The target was a DUF2283 domain-containing protein from Cyanophyceae.

Target sequence: MLIRYDGQSKAAYIRLLDSEVIESEEVAPGVVYDFNIEDRVRGIEFYRLDSLSKEVFSSLELPIHPQEKEILDQCLFSDFNKRSSVFTVRVDKTSKGDFVPHTSEDTTPSQLPSKLEMS

Starting binder sequence: QPPRPTEEERLESPARAVERLARSGRVEFALGIVRTLAALDPRRGERLRAILRRDGELAAEIARLFEEERRRQ

Modelled complex:
């Protein structure tokens, strides 16, 4: 899972798969699923983060592991909301089954390059 | 300027997502969309299920599975 947060646009993108997007569907207010040719969710867009409460986020049943949702929760509602910045978090699964976030390049939300793109 | 979308038109996008997930065999994720919208607004949940019952066998099955789940709770 790769998370890109953009504090200027109040948007985030979660990349789940590397495949091309063939169609997008808004599944809840401000929440978009991107589908690939196999009808799998390859990414999730949040495009109105300033309108997304923690309570509403808790109600979202996203197509991700619960530990991934916990990491995403912290990304969206902790220091990220306090900054107008751009950063990337890579979430890896360990051999023990734990999910571990890796922030790109010593970044805090205030120190990320203004333009990062998810691959 | 186009007219404001109706509640049914606003729910067509979630309904298409449910159908895509059902077609790919990802029933729990399809149910997840229905549960999410019902949790946010029960009226939207009911309207989405009505749309799903009309959209095809797979969407109708998802609506039925959600109704079965709610009755057991």
């Amino acid at each position: 899972m790769l998370i890109r947060y953009d504090g200027q646009s109040k948007a985030a993108y979660i990349r789940l798969l590397d495949s091309e997007v063939i169609e997008s569907e808004e599944v809840a207010p401000g929440v978009v699923y991107d589908f690939n040719i196999e009808d799998r969710v390859r990414g999730i867009e949040f495009y109105r983060l300033d309108s997304l409460s923690k309570e509403v986020f808790s109600s979202l049943e996203l197509p991700i592991h619960p530990q991934e949702k916990e990491i995403l929760d912290q990304c969206l509602f902790s220091d990220f909301n306090k900054r107008s910045s751009v950063f990337t978090v890579r979430v890896d699964k360990t051999s023990k089954g734990d999910f571990v976030p890796h922030t790109s390049e010593d970044t805090t939300p205030s120190q990320l390059p203004s333009k990062l793109e998810m691959s | 300027q186009p007219p404001r979308p109706t509640e049914e038109e606003r729910l067509e996008s979630p309904a298409r997502a449910v159908e895509r997930l059902a077609r790919s065999g990802r029933v729990e994720f399809a149910l997840g969309i229905v549960r999410t919208l019902a949790a946010l607004d029960p009226r939207r949940g009911e309207r989405l299920r009505a749309i799903l019952r009309r959209d095809g066998e797979l969407a109708a099955e998802i609506a039925r599975l959600f109704e079965e789940e709610r009755r057991r709770q």

All structures and effects described here were computed, and none was measured in an experiment.

The first step, F29L, was predicted to diminish binding. F29, in the binder's second helix, had rested against the target's P63, and leucine kept that contact. The losses came nearby: binder I33 no longer packed on target Y33, and binder R35 lost its packing and T36 its backbone hydrogen bond with target E61. The larger aromatic ring may have helped seat the whole helix.

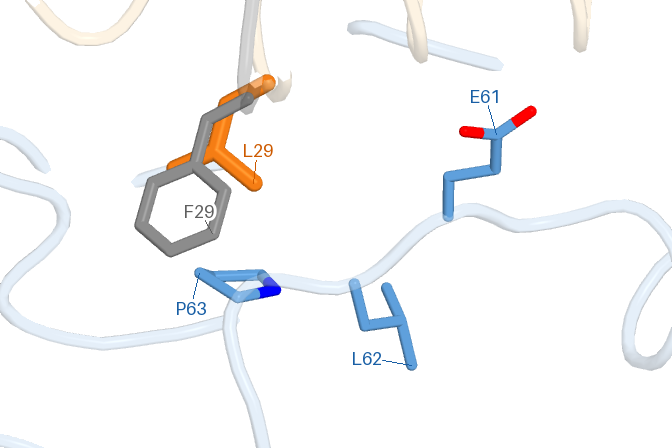
F29L near target E61, L62 and P63, with the old side chain in gray, the new one in orange and target residues in blue. In every panel, a dashed line is a polar contact in that particular model; the text follows the consensus of the predictions, so the two can differ.

With L21N, computed binding went down sharply. L21, in the first helix, had packed against the target's F35, and the variant could not be placed on the target with confidence. Asparagine is shorter and polar, which probably made it a poor partner for an aromatic ring.

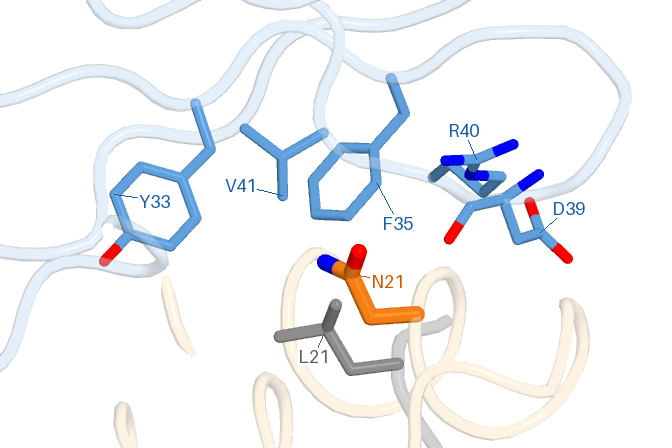
L21N laid onto the earlier pose, with target Y33, F35, D39, R40 and V41.

S13K+R16L was predicted to be strongly deleterious. Both binder residues had engaged the target's E25 from the first helix: S13 through a hydrogen bond, and R16 through packing and a salt bridge. S13 had also hydrogen-bonded to the backbone of target E26. No reliable complex emerged for the variant. Leucine cannot pair with a charge, and lysine is much longer than serine, so either edit could have been responsible.

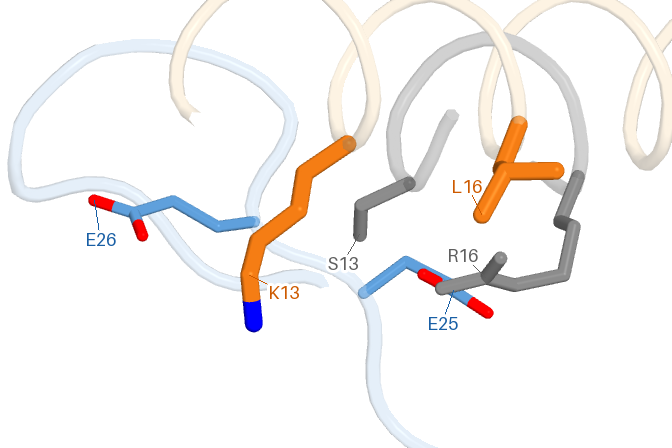
S13K+R16L beside target E25 and E26.

Next came A17I+F29A, which was predicted to diminish binding greatly and left the binder's position uncertain. A17 had sat against the target's E25 and F35, and F29 against its P63. The pair added bulk at one contact and stripped it from another, and the two effects could not be separated.

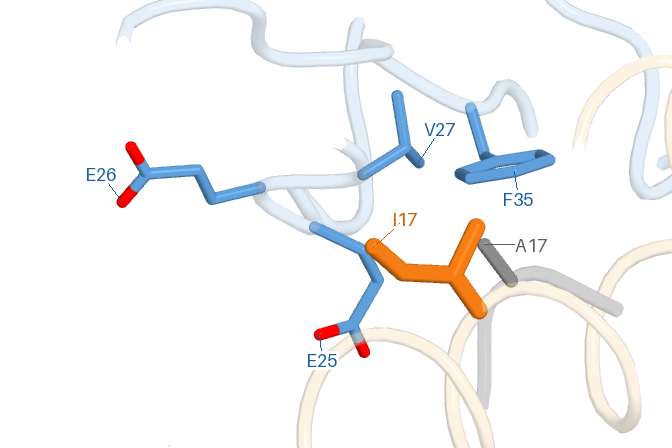
A17I laid onto the earlier pose, with target E25, E26, V27 and F35.

R20H sent computed binding far down. From the first helix, R20 had lain along the target's E23, F35 and D39 and formed a salt bridge with D39. Histidine made no lasting contact, the binder shifted, and its R23 also lost a salt bridge to D39. A short, mostly uncharged ring apparently could not replace arginine's reach and charge.

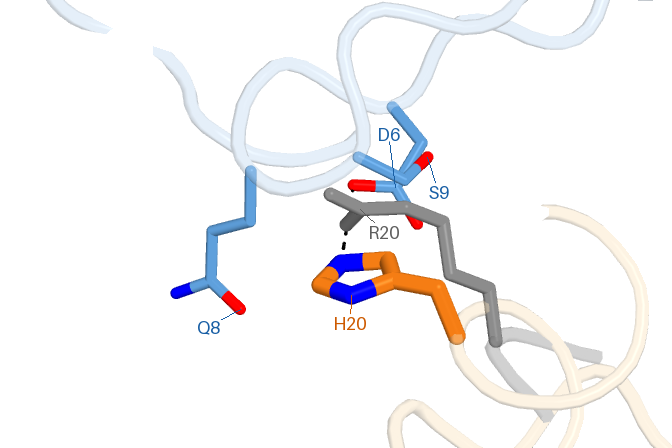
R20H, with the old binder laid onto the new pose and target D6, Q8 and S9 drawn.

Another edit at that position, R20Q, was also predicted to be highly deleterious. Glutamine hydrogen-bonded to the target's E23 and D39 and packed on F35 and D39, but the salt bridge was gone. The binder moved, and its P14 came away from target V27. Together with the histidine result, this suggested that neutral polar groups were not enough beside these acidic residues.

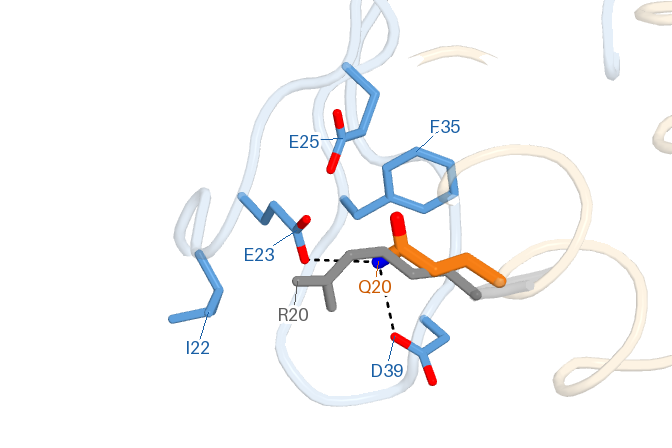
R20Q among target I22, E23, E25, F35 and D39.

Computed binding fell steeply with S24H+I33F, and no dependable pose was found. Binder S24, late in the first helix, had nestled against the target's D39 and hydrogen-bonded to its backbone. Binder I33, in the second helix, had packed on target V27 and Y33. Each was replaced by a larger ring, so crowding was plausible at either site.

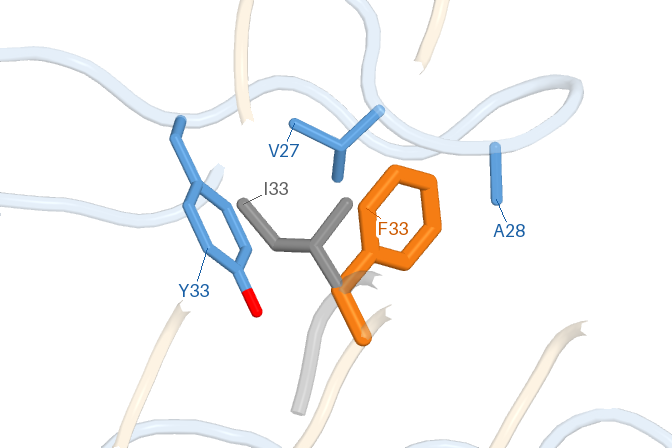
I33F with target V27, A28 and Y33.

R16E+R20K was predicted to diminish binding severely, again with no trustworthy placement. The binder's arginines had formed salt bridges with the target's E25 and D39, respectively. Glutamate at position 16 would face a like charge, a likely source of repulsion. Lysine at position 20 kept the positive charge, but whether it could stand in for arginine remained open.

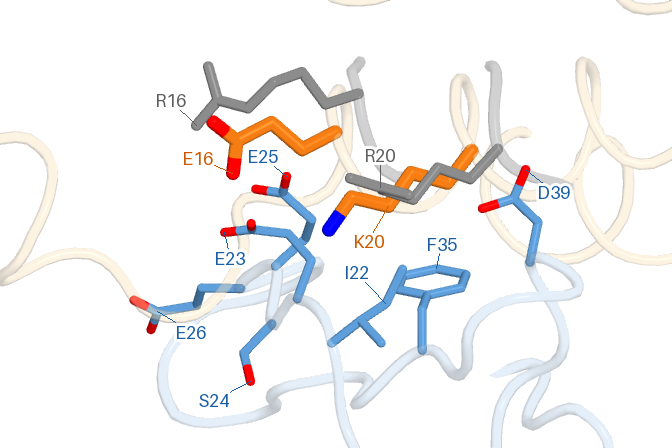
R16E+R20K laid onto the earlier pose, with target I22, E23, S24, E25, E26, F35 and D39.

For A17V+I33Q, the predicted effect was strongly deleterious, and the complex could not be modelled confidently. Valine added a branch where binder A17 had met the target's E25 and F35. Glutamine put a polar amide where binder I33 had met the nonpolar surfaces of target V27 and Y33. Either could have disturbed the packing.

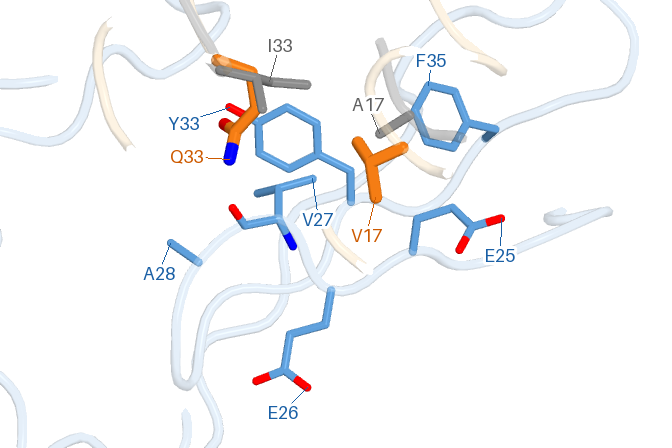
A17V+I33Q laid onto the earlier pose, with target E25, E26, V27, A28, Y33 and F35.

R23I lowered computed binding. Binder R23, about a helical turn beyond R20, had formed its own salt bridge with the target's D39, whereas isoleucine only grazed that residue. Losing the charge pair was the likely cost, though the penalty was milder than for the substitutions of R20 alone.

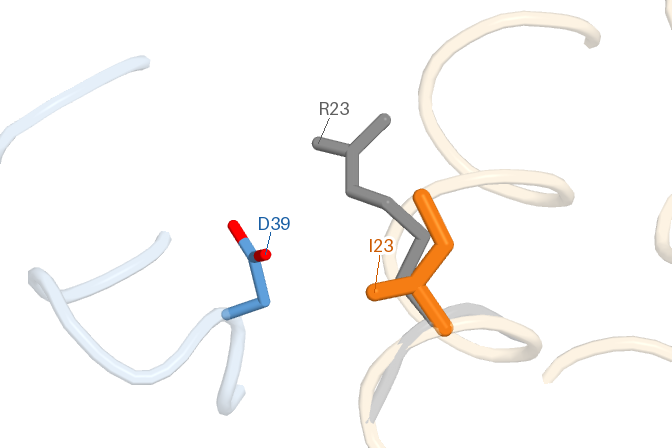
R23I next to target D39.

L40W was predicted to be deleterious. In the binder's second helix, L40 had touched the target's V56. Tryptophan kept that contact, spread onto target A28, P29 and L60, and hydrogen-bonded to S59. These gains did not explain the decline, a reminder that touching more of the target need not improve a design.

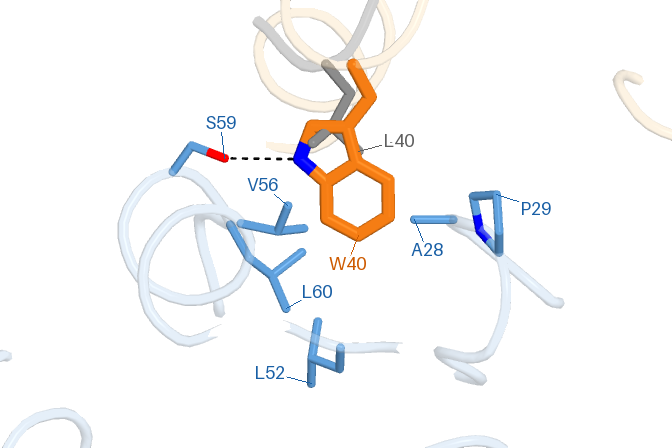
L40W with target A28, P29, L52, V56, S59 and L60.

With P14Y+R16Y, computed binding dropped a long way and the binding mode became unclear. Binder P14 had packed on the target's V27, while R16 had paired with E25. The edits put a bulky ring in place of a compact one and removed a positive charge, and either might have unsettled this end of the first helix.

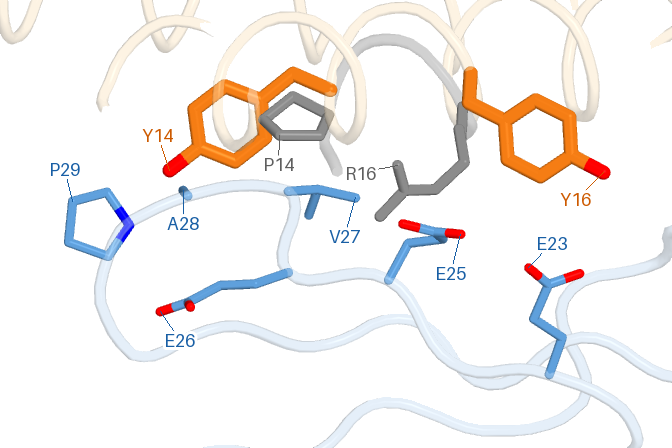
P14Y+R16Y with target E23, E25, E26, V27, A28 and P29.

S13Y on its own was predicted to diminish binding drastically. Serine's small hydroxyl-bearing side chain had sat close to the target's strand, where the residue hydrogen-bonded to E25 and the backbone of E26. Tyrosine carries its hydroxyl much farther out, and the variant had no convincing pose. As with the earlier lysine, the replacement was probably too long for this spot.

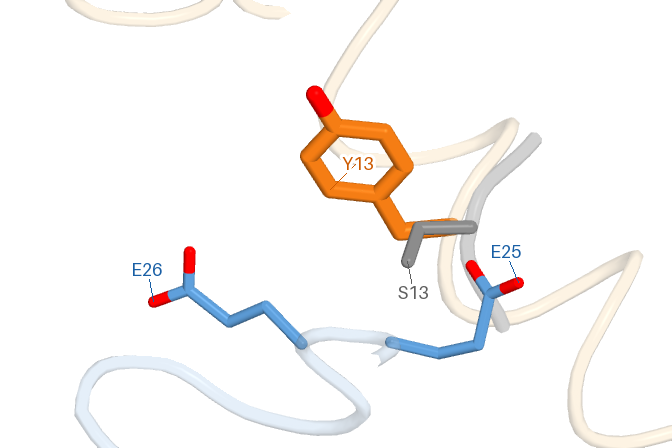
S13Y beside target E25 and E26.

R20S+L40F was predicted to be very deleterious, leaving no well-defined complex. Serine could not reproduce binder R20's packing or its salt bridge to the target's D39, and phenylalanine enlarged the residue facing target V56. Earlier single edits at both positions had lowered computed binding, so both may have contributed here.

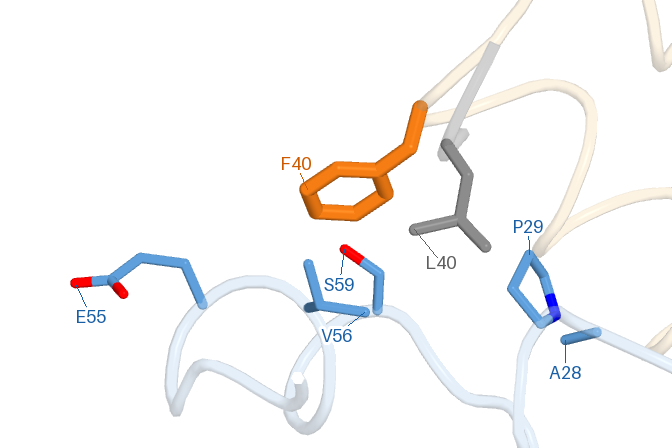
L40F laid onto the earlier pose, with target A28, P29, E55, V56 and S59.

When A17V was tried alone, computed binding went down heavily and the binder again lacked a credible position. This edit was therefore sufficient for a loss like that seen with A17V+I33Q. Alanine's methyl group had fitted against the target's E25 and F35, and the valine and isoleucine results were both consistent with a gap too tight for a branched side chain.

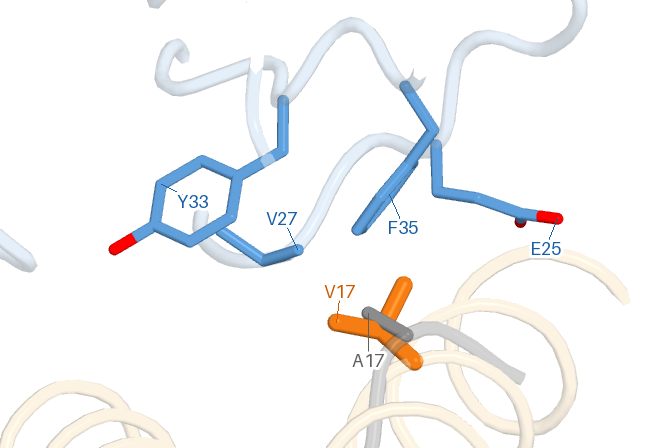
A17V with target E25, V27, Y33 and F35.

R44A+F66Y was predicted to boost binding. Position 44 lay in the binder's third helix and position 66 in its fourth, and neither was in sustained contact with the target before or after. The contacts thus offered no explanation, although an indirect effect on the binder's own fold was possible. Neither edit could be credited separately. Both were carried forward, and this variant replaced the starting sequence as the best design so far.

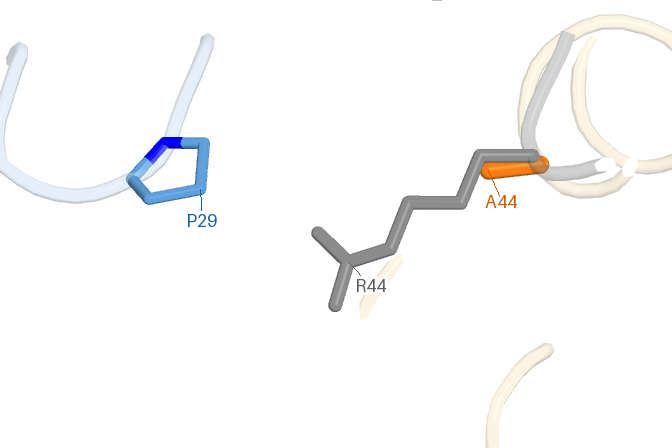
R44A shown with target P29.

On that new background, P14A was predicted to be neutral. Alanine kept proline's packing on the target's V27 and added a backbone-to-backbone hydrogen bond with target E26, which its backbone NH, absent in proline, could allow. That bond brought no clear net gain, perhaps because proline's rigidity was given up in exchange. The best design so far kept P14.

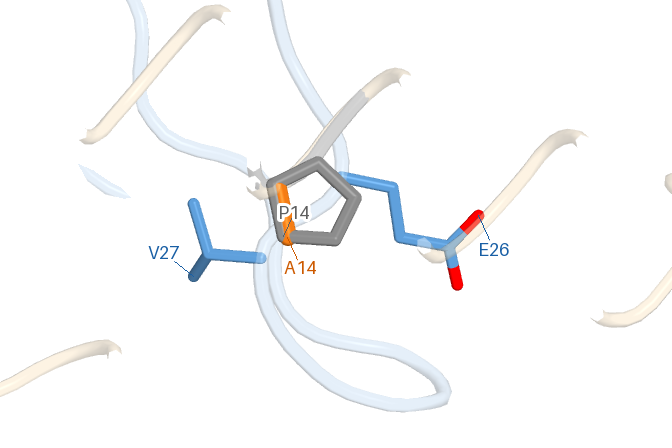
P14A beside target E26 and V27.

P14Y+G32E was predicted to diminish binding markedly, with the binder's placement unresolved. Tyrosine again replaced the small binder residue on the target's V27. In the second helix, G32 had only brushed target E61, and glutamate brought both bulk and a like charge toward it. Both variants containing P14Y had now fared badly, but neither isolated that edit.

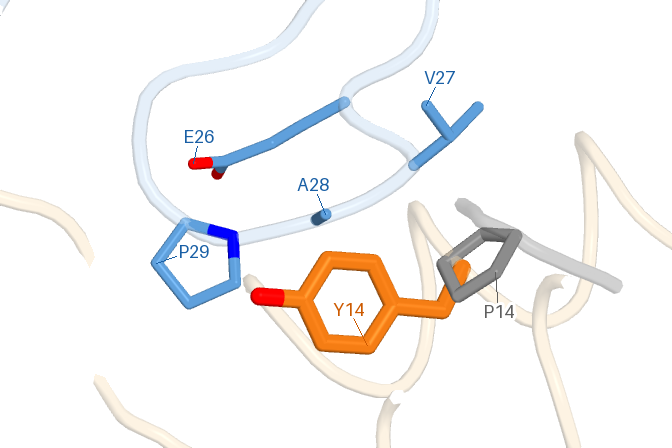
P14Y with target E26, V27, A28 and P29.

T36N was predicted to be beneficial. In the best design so far, this second-helix threonine had packed on the target's L60 and hydrogen-bonded to the backbone of S59 and E61. Asparagine kept the L60 contact and the bond to E61, and also packed against E61. The bond to S59 was lost, as was binder L40's contact with target V56. The amide may have fitted this target loop better, though the mixed changes left the reason uncertain. The edit was kept.

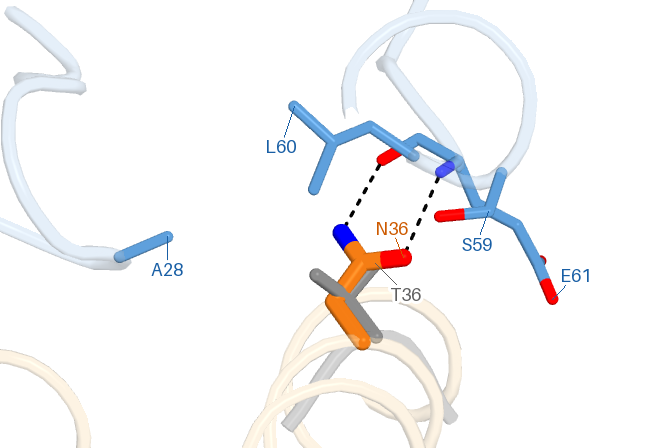
T36N with target A28, S59, L60 and E61.

The overall best design carried T36N+R44A+F66Y. Its computed binding was far above that of the starting design, and its interface was predicted with confidence.

Final binder sequence: QPPRPTEEERLESPARAVERLARSGRVEFALGIVRNLAALDPRAGERLRAILRRDGELAAEIARLYEEERRRQ

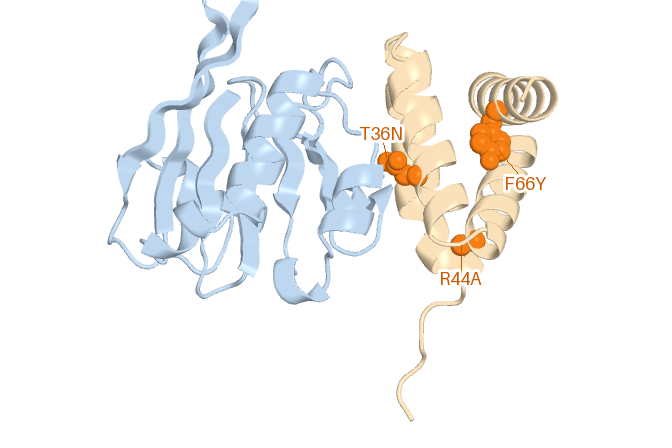
The whole final complex, with the target in pale blue, the binder in pale orange and side chains that differ from the start as orange spheres.

For this target, the predictions favored a first helix that combined small, close-fitting residues with long, positively charged ones. Serine suited binder position 13, against target E25 and the E26 backbone. Proline or alanine served at 14, on V27, and alanine at 17, against E25 and F35. Arginine was preferred at 20 and 23, both pairing with target D39, and leucine at 21, on F35. R16, paired with target E25, and S24, on the D39 backbone, also looked worth keeping, although they were changed only alongside other residues.

On the second helix, the predictions favored phenylalanine over leucine at binder position 29, against target P63, and asparagine over threonine at 36, against L60 and E61. The best design also retained I33 on target V27 and Y33, and R35 in a salt bridge with E61, though neither was tested alone. Away from the interface, A44 and Y66 were favored as a pair. The changes to avoid, according to the predictions, were bulk at binder positions 13 and 17, a polar residue in place of L21, tryptophan at 40, and loss of the positive charges facing the target's D39.